The binder covers an exposed strand edge on a bacterial universal stress protein, along with the helices that flank it. A strand edge offers unpaired backbone groups for hydrogen bonding, while the surface around this one is rich in nonpolar side chains.

The target sequence is: MGWKGYTDTRERIFGEVADQVIRHAPCDLLLLKIAEEKQFRRCLFPTAGGPHAQLAAEFLNVLGKAFEMEVTASYVVPPGASEDQRSEAERWIEKTLVHFDVTLPLETQLIEAESVAGGLALASRDCDLVVIGAAKEPLFRKMLLGEIPEKVARHSPASVLVVKRYEGTVKSLFKRLMG

The starting binder, a 77-residue minibinder, is: MEVEVIPSDPRIEYEIERNPDGSITVTIKYGDKESIIVIDGNEIVVAMPPRDDGKNLRFIFELEGNVIKIFVPVKKN

The predicted pose of the binder on its target:
Amino acid sequence: MGWKGYTDTRERIFGEVADQVIRHAPCDLLLLKIAEEKQFRRCLFPTAGGPHAQLAAEFLNVLGKAFEMEVTASYVVPPGASEDQRSEAERWIEKTLVHFDVTLPLETQLIEAESVAGGLALASRDCDLVVIGAAKEPLFRKMLLGEIPEKVARHSPASVLVVKRYEGTVKSLFKRLMG
Amino acid sequence: MEVEVIPSDPRIEYEIERNPDGSITVTIKYGDKESIIVIDGNEIVVAMPPRDDGKNLRFIFELEGNVIKIFVPVKKN
């Protein structure tokens, strides 16, 4: 039981020290929750593009070779998605694929589900590892990684690697220096 | 649980601290680069300097009984 909450209003994903590092370190972050299966042969990689997903793909190029992984790049669409919705999802997957090494065994998949986090958690039952980027913009200030990555890390039976690219303290420094 | 750091280069500096919540923080410095590793049961957080050329430190974790060994090789040549 690695992931658990500390608050009376919502479940905390990490302990106090890890939480402080994730919130404040001016660094790229790799956050790994290890499940019982230690061999990472089948990886689910949900992606909507963006800088976190790009960094995650770069790590997968290394991990995929080390563990001889098969990677499934995926995107969640609603049940009964139109051809336009499916085409847009495939375009988002394609935007991420340019970052993968051509030698890595890679498949693509559209996952039909009413909820993104639920669909990913269900799909992860067939995988040893989920690699997912942190949210581009957290919807709520209290979230460390974003709603979808946090729910997947909490509920997936697979190991989960969350990748967060450092987006800078430039805005904070800029606010202070504009005085 | 115990943590050992095994640096491959004498310029690698490190500190190991047990935190009040039971986790272990390892700080590793090499030149102007600093990495932080927090270990809490089956959860590991690695904070690394933003990548600019692939010259970041590498970490190899080895579990031996109750000891986590962290090998810190430096990319050479």

In the starting model, binder residues Asn42, Ile44, Val46 and Met48 pair backbone to backbone with target Ile34, Leu32, Leu30 and Asp28, respectively. All structures and binding outcomes here come from calculation, not experiment. Every substitution is in the binder, and the starting design is the first lead.

## Trial 1: D40N and P49S

Binder Asp40 grazes target Gly15, and Pro49, in a loop, grazes target Cys27 and Asp28. With D40N and P49S, predicted binding comes out about equal to the current lead.

Asn40 hydrogen-bonds to the backbone of target Phe14, while Ser49 only brushes Cys27. Binder Ala47 and Pro50 lose their packing on target Cys27 and Tyr166. Gains and losses may cancel, and neither substitution is kept.

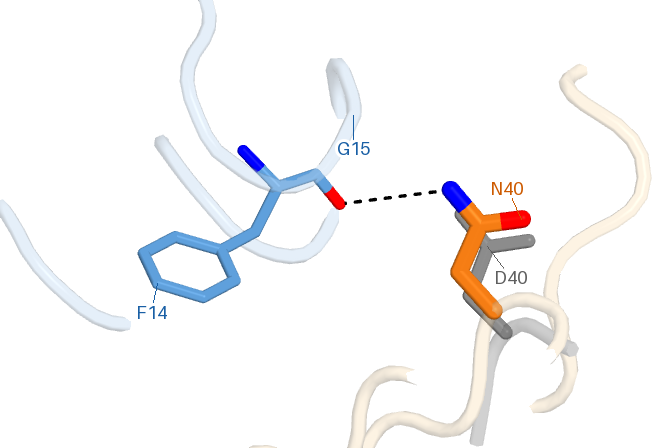
D40N is shown near target Phe14 and Gly15, with the old side chain gray, the new one orange and target residues blue. Dashes in these pictures mark polar contacts in a single prediction; only those that persist from model to model count as bonds in the text.

## Trial 2: N19V and E43V

Binder Asn19 rests on target Val17, and Glu43 lightly touches target Ile13, Phe14 and Leu32. The predicted effect of N19V with E43V is that binding gets neither stronger nor weaker.

Val43 packs against target Phe14, Leu31 and Lys33, but Val19 hardly reaches Val17, and binder Val45, Ala47 and Pro50 each lose packing. The largely nonpolar patch seems to accept valine at 43, though the pair brings no net gain. The lead stays.

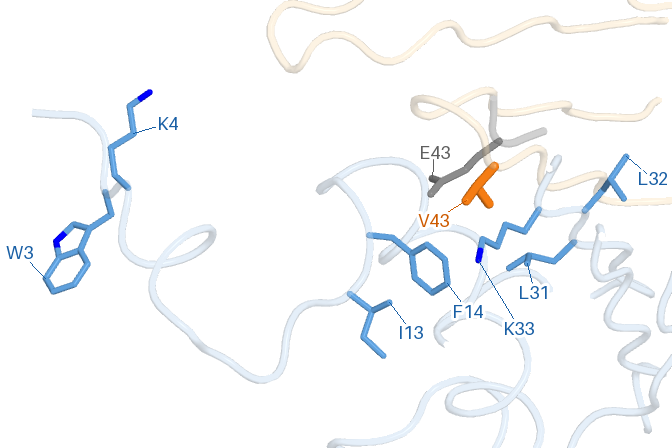
E43V is shown with target Phe14, Leu31 and Lys33 among its neighbors.

## Trial 3: E43V and A47H

Binder Glu43 again starts with only light contacts, while Ala47 sits against target Cys27. In simulations of the complex, the E43V and A47H variant is predicted to bind less favorably than the current lead.

No reliable binding arrangement emerges, so there are no new contacts to read. Since Val43 is tolerated in trial 2, suspicion falls on histidine, whose ring may not fit in alanine's place. Both are dropped.

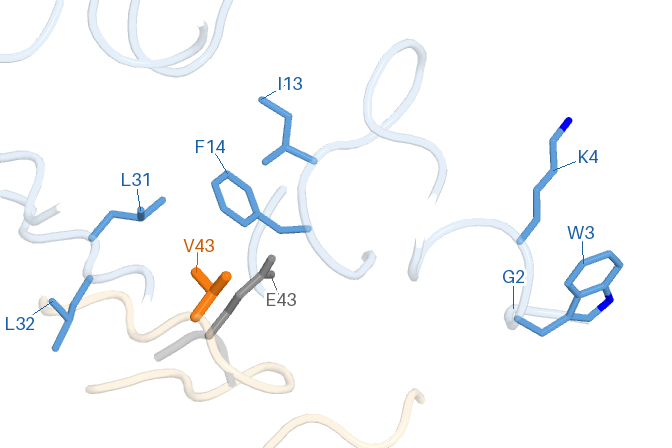
E43V is shown near target Ile13, Phe14, Leu31 and Leu32.

## Trial 4: E43I and R58Y

Binder Glu43 skims target Ile13, Phe14 and Leu32, and Arg58 has no consistent contact with the target. With E43I and R58Y, computed binding comes out stronger than for the current lead.

Ile43 packs against target Trp3, Phe14 and Leu31, although binder Val45, Ala47 and Pro50 lose some packing. Tyr58 makes no stable contact. Isoleucine plausibly suits these greasy neighbors better than a carboxylate, which is costly to strip of water, but the gain cannot be assigned to either substitution alone. Both enter the lead.

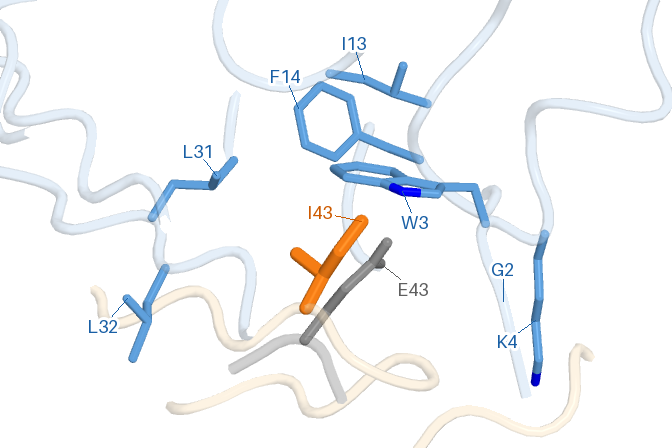
E43I is shown with target Trp3, Phe14 and Leu31 nearby.

## Trial 5: A47N

Binder Ala47 now lies in light contact with target Val21, Ala25, Cys27, Asp28 and Leu29. The expected effect of A47N is that binding gets weaker.

Asn47 does pack on Cys27, but its amide finds no hydrogen-bond partner on the target. A larger polar group is probably a poor match for this mostly nonpolar spot. Alanine stays.

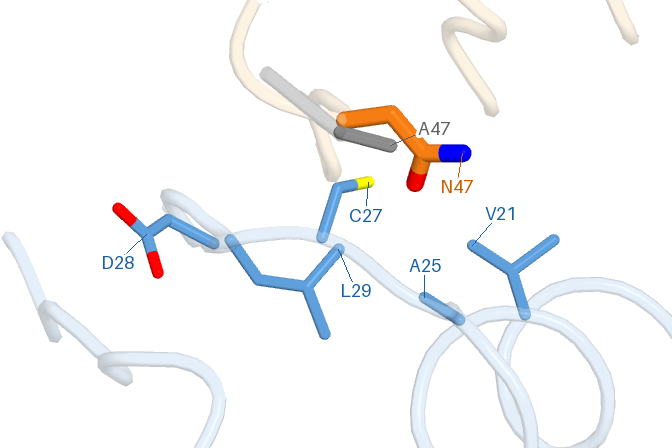
A47N is shown among target Val21, Ala25, Cys27, Asp28 and Leu29.

## Trial 6: V46I and A47I

Binder Val46 pairs with the backbone of target Leu30, and Ala47 brushes Cys27 and its neighbors. In simulations, the V46I and A47I variant is predicted to bind less favorably than the current lead.

The model cannot place the binder with confidence. Both substitutions add bulk where the strands meet, which may prevent the close approach that backbone pairing needs. Either could be responsible, and neither is kept.

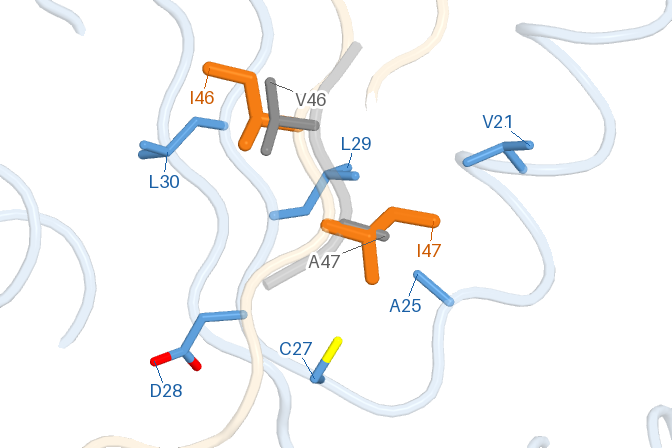
V46I and A47I are shown beside target Val21, Ala25 and Cys27 through Leu30.

## Trial 7: I44Q and A47D

Binder Ile44 pairs with the backbone of target Leu32 and packs on Ile34, while Ala47 lightly touches the Val21 and Cys27 patch. With I44Q and A47D, predicted binding comes out far weaker than for the current lead.

No trustworthy complex results. Glutamine gives up a branched, strand-favoring hydrophobe, and aspartate would put a charge against nonpolar residues and near target Asp28. Both are plausible liabilities, and the lead is unchanged.

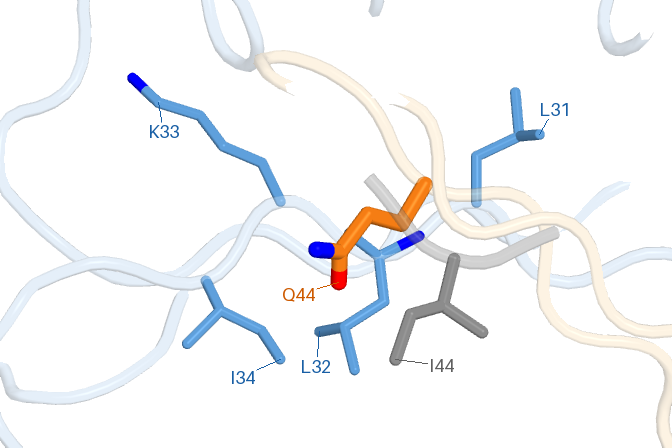
I44Q is shown alongside target Leu31, Leu32, Lys33 and Ile34.

## Trial 8: A47P

Binder Ala47, lightly touching target Val21, Ala25 and Cys27 through Leu29, sits between the backbone-pairing residues Val46 and Met48. The predicted effect of A47P is weaker binding.

Pro47 packs on target Leu29 and binder Asp40 gains contact with target Ala18, while binder Leu63 loses target Lys38. Proline lacks a backbone NH and restricts the chain's geometry, so it may strain the strand despite being nonpolar. It is not kept.

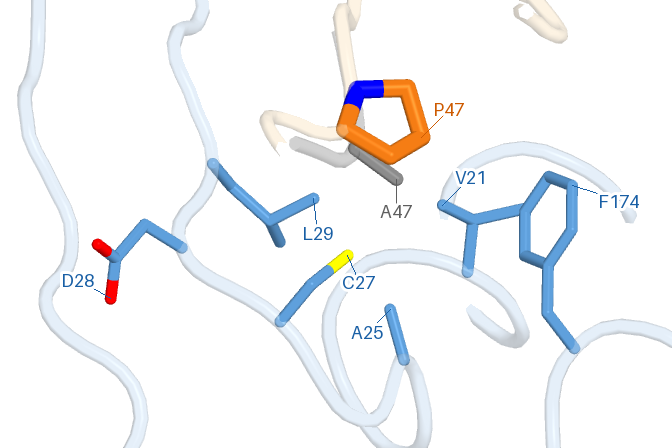
A47P is shown near target Val21, Cys27 and Leu29.

## Trial 9: D40K

In the current lead, binder Asp40 forms a salt bridge with target Lys4 and hydrogen-bonds to the backbone of Gly15. In simulations, the D40K variant is predicted to bind more favorably than that lead.

Lys40 gives up both interactions and merely grazes target Phe14 and Gly15. Binder Asp21 gains packing on target Glu16, while Ile43 and Leu63 lose packing on target Phe14 and Lys38. The contacts do not explain the gain, a reminder that a modelled salt bridge need not be worth preserving. D40K is carried forward.

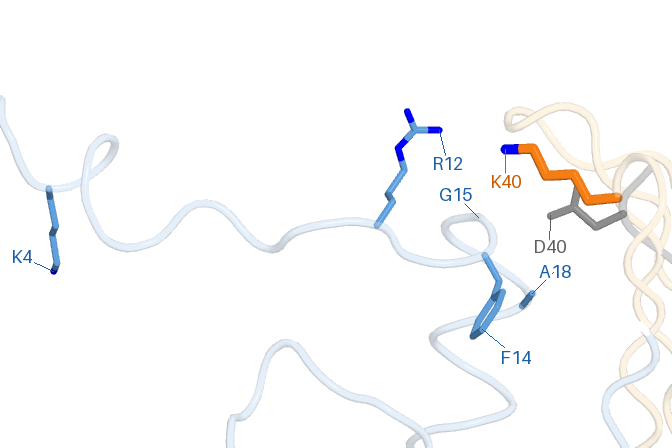
D40K is shown with target Lys4, Phe14 and Gly15 around it.

## Trial 10: D21Y and M48N

Binder Asp21 packs on target Glu16 and Val17 and hydrogen-bonds to their backbone. Met48 pairs with target Asp28 and packs on Leu30. With D21Y and M48N, computed binding comes out weaker than for the current lead.

The binder shifts, and Tyr21 only brushes Glu16. Asn48 keeps the backbone pairing but packs on Cys27 instead of Leu30. Binder Pro49 moves onto target Asp28, Leu30 and Phe59, and Ile43 loses target Leu31. Losing either the aspartate's hydrogen bonds or the methionine's nonpolar packing could account for the result. Neither is kept.

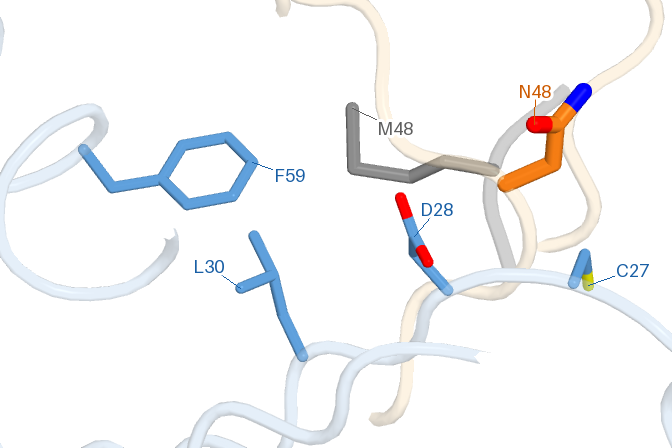
M48N is shown near target Cys27, Asp28, Leu30 and Phe59.

## Trial 11: S23F and N42V

Binder Ser23 just reaches target Val17. Asn42 holds target Ile34 through backbone pairing, side-chain hydrogen bonding and packing. The expected effect of S23F with N42V is that binding gets much weaker.

The prediction settles on no dependable arrangement. Valine cannot make asparagine's side-chain hydrogen bond and may fit the loop poorly, while phenylalanine may crowd Val17. The pair is discarded.

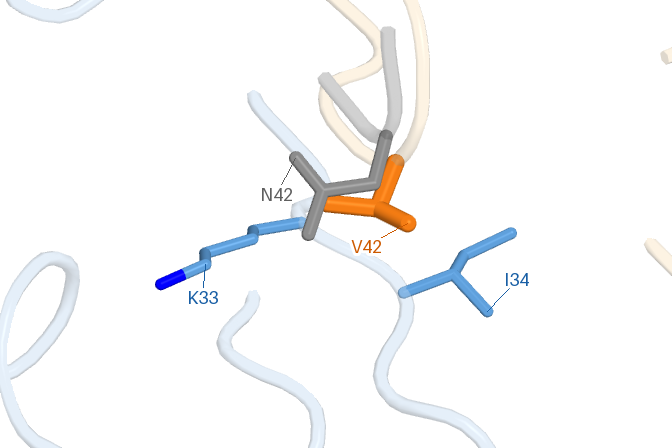
N42V is shown next to target Lys33 and Ile34.

## Trial 12: A47G

Binder Ala47 makes glancing contact with target Val21, Ala25, Cys27, Asp28 and Leu29. In simulations, the A47G variant is predicted to bind less favorably than the current lead.

Gly47 still skims Cys27, Asp28 and Leu29 but no longer reaches Val21 or Ala25, although binder Ile36 now packs on Val21. Taken with the earlier variants, this suggests that alanine's methyl fills a small space without crowding it or disturbing the strand. Alanine remains.

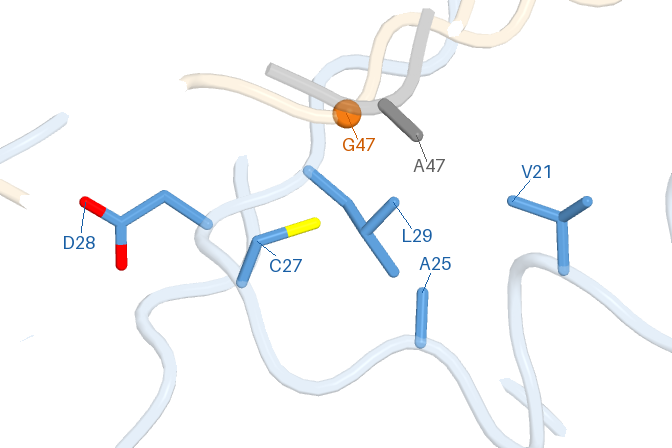
A47G is shown among target Val21, Ala25, Cys27, Asp28 and Leu29.

## Trial 13: V38T and E62R

Binder Val38 packs on target Val17, Ala18 and Val21, and Glu62 has no lasting target contact. With V38T and E62R, predicted binding comes out far stronger than for the current lead.

The binder repositions. Thr38 keeps only Val17, while Arg62 hydrogen-bonds to the backbone of target Ala66 and packs on Phe67. Binder Ile43, Ile44 and Val45 gain packing on target Phe14, Leu32 and Val17, respectively, as binder Asn19 and Asp21 let go. Arginine's reach and the reseated strand may both help, but neither substitution is tested alone. Both join the lead.

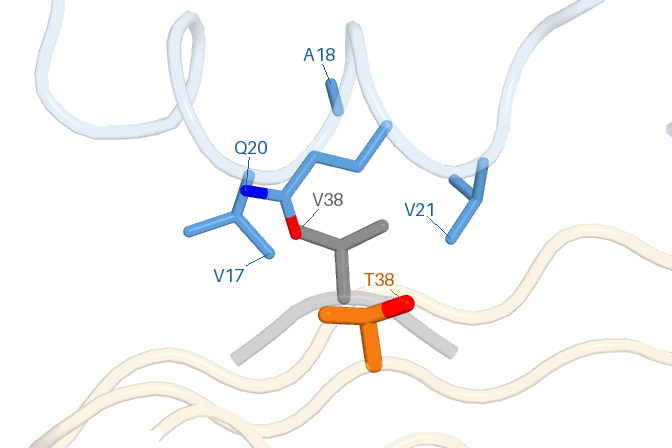
V38T is shown facing target Val17, Ala18, Gln20 and Val21.

## Trial 14: D21E and R62K

Binder Asp21 now has no regular target contact, while Arg62 engages target Ala66 and Phe67. The computed effect of D21E with R62K is that binding stays about the same.

Glu21 also stays clear of the target. Lys62 keeps the Phe67 packing without the Ala66 hydrogen bond, suggesting that this bond is dispensable and a long, positive side chain suffices. The lead stays.

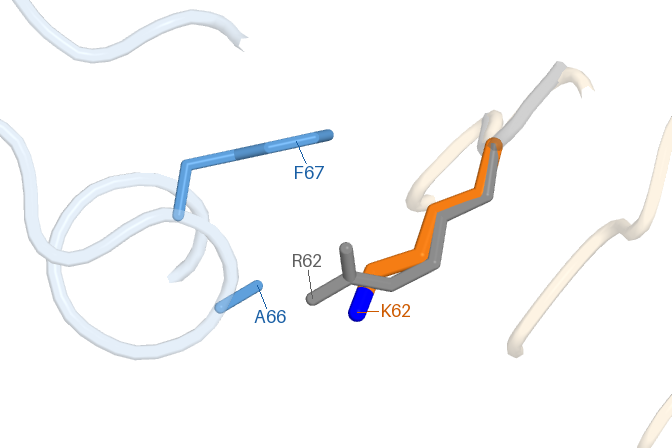
R62K is shown beside target Ala66 and Phe67.

## Trial 15: N42W and L63E

Binder Asn42 hydrogen-bonds to and packs on target Ile34, and Leu63 packs on target Ile34 and Lys38. In simulations, the N42W and L63E variant is predicted to bind far less favorably than the current lead.

No convincing complex is found. Tryptophan replaces a compact amide with a large ring, and glutamate puts a charge beside Ile34. This echoes trial 11, though Asn42 is never changed alone. Neither is kept.

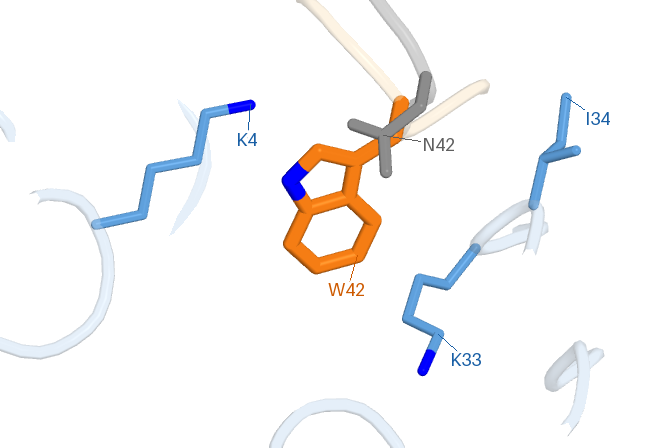
N42W is shown near target Lys4, Lys33 and Ile34.

## What the target wants

The best design is the lead from trial 13, carrying V38T, D40K, E43I, R58Y and E62R. It has a confidently modelled interface and is predicted to bind far better than the start.

Its sequence is: MEVEVIPSDPRIEYEIERNPDGSITVTIKYGDKESIITIKGNIIVVAMPPRDDGKNLYFIFRLEGNVIKIFVPVKKN

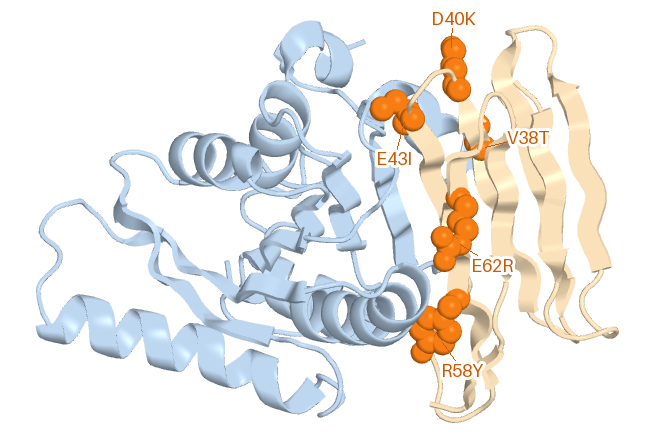
The whole final complex is shown with the target pale blue, the binder pale orange and side chains that differ from the start as orange spheres.

The predictions favor a binder strand paired along target Asp28 to Ile34 through positions 42, 44, 46 and 48. The best design has asparagine at 42, branched hydrophobes from 43 to 46, and methionine at 48 against target Leu30 and Phe59. At 47, alanine fares better than every alternative tried.

On one flank, binder Thr38 and Lys40 rest on target Val17, and lysine is favored over aspartate at 40. On the other, binder Tyr58 and Ile60 now cover the target helix from Phe59 to Phe67, with either arginine or lysine suiting 62. Binder Phe61 and Leu63 add nonpolar cover over target Leu32 and Ile34, while Pro50 and Arg51 close off the end near target Cys27 and Asp28.

The predictions argue against added bulk, polarity, proline or glycine at 47. With less certainty, since the evidence comes from paired substitutions, they also disfavor replacing Asn42 or putting polar side chains at 44, 48 and 63.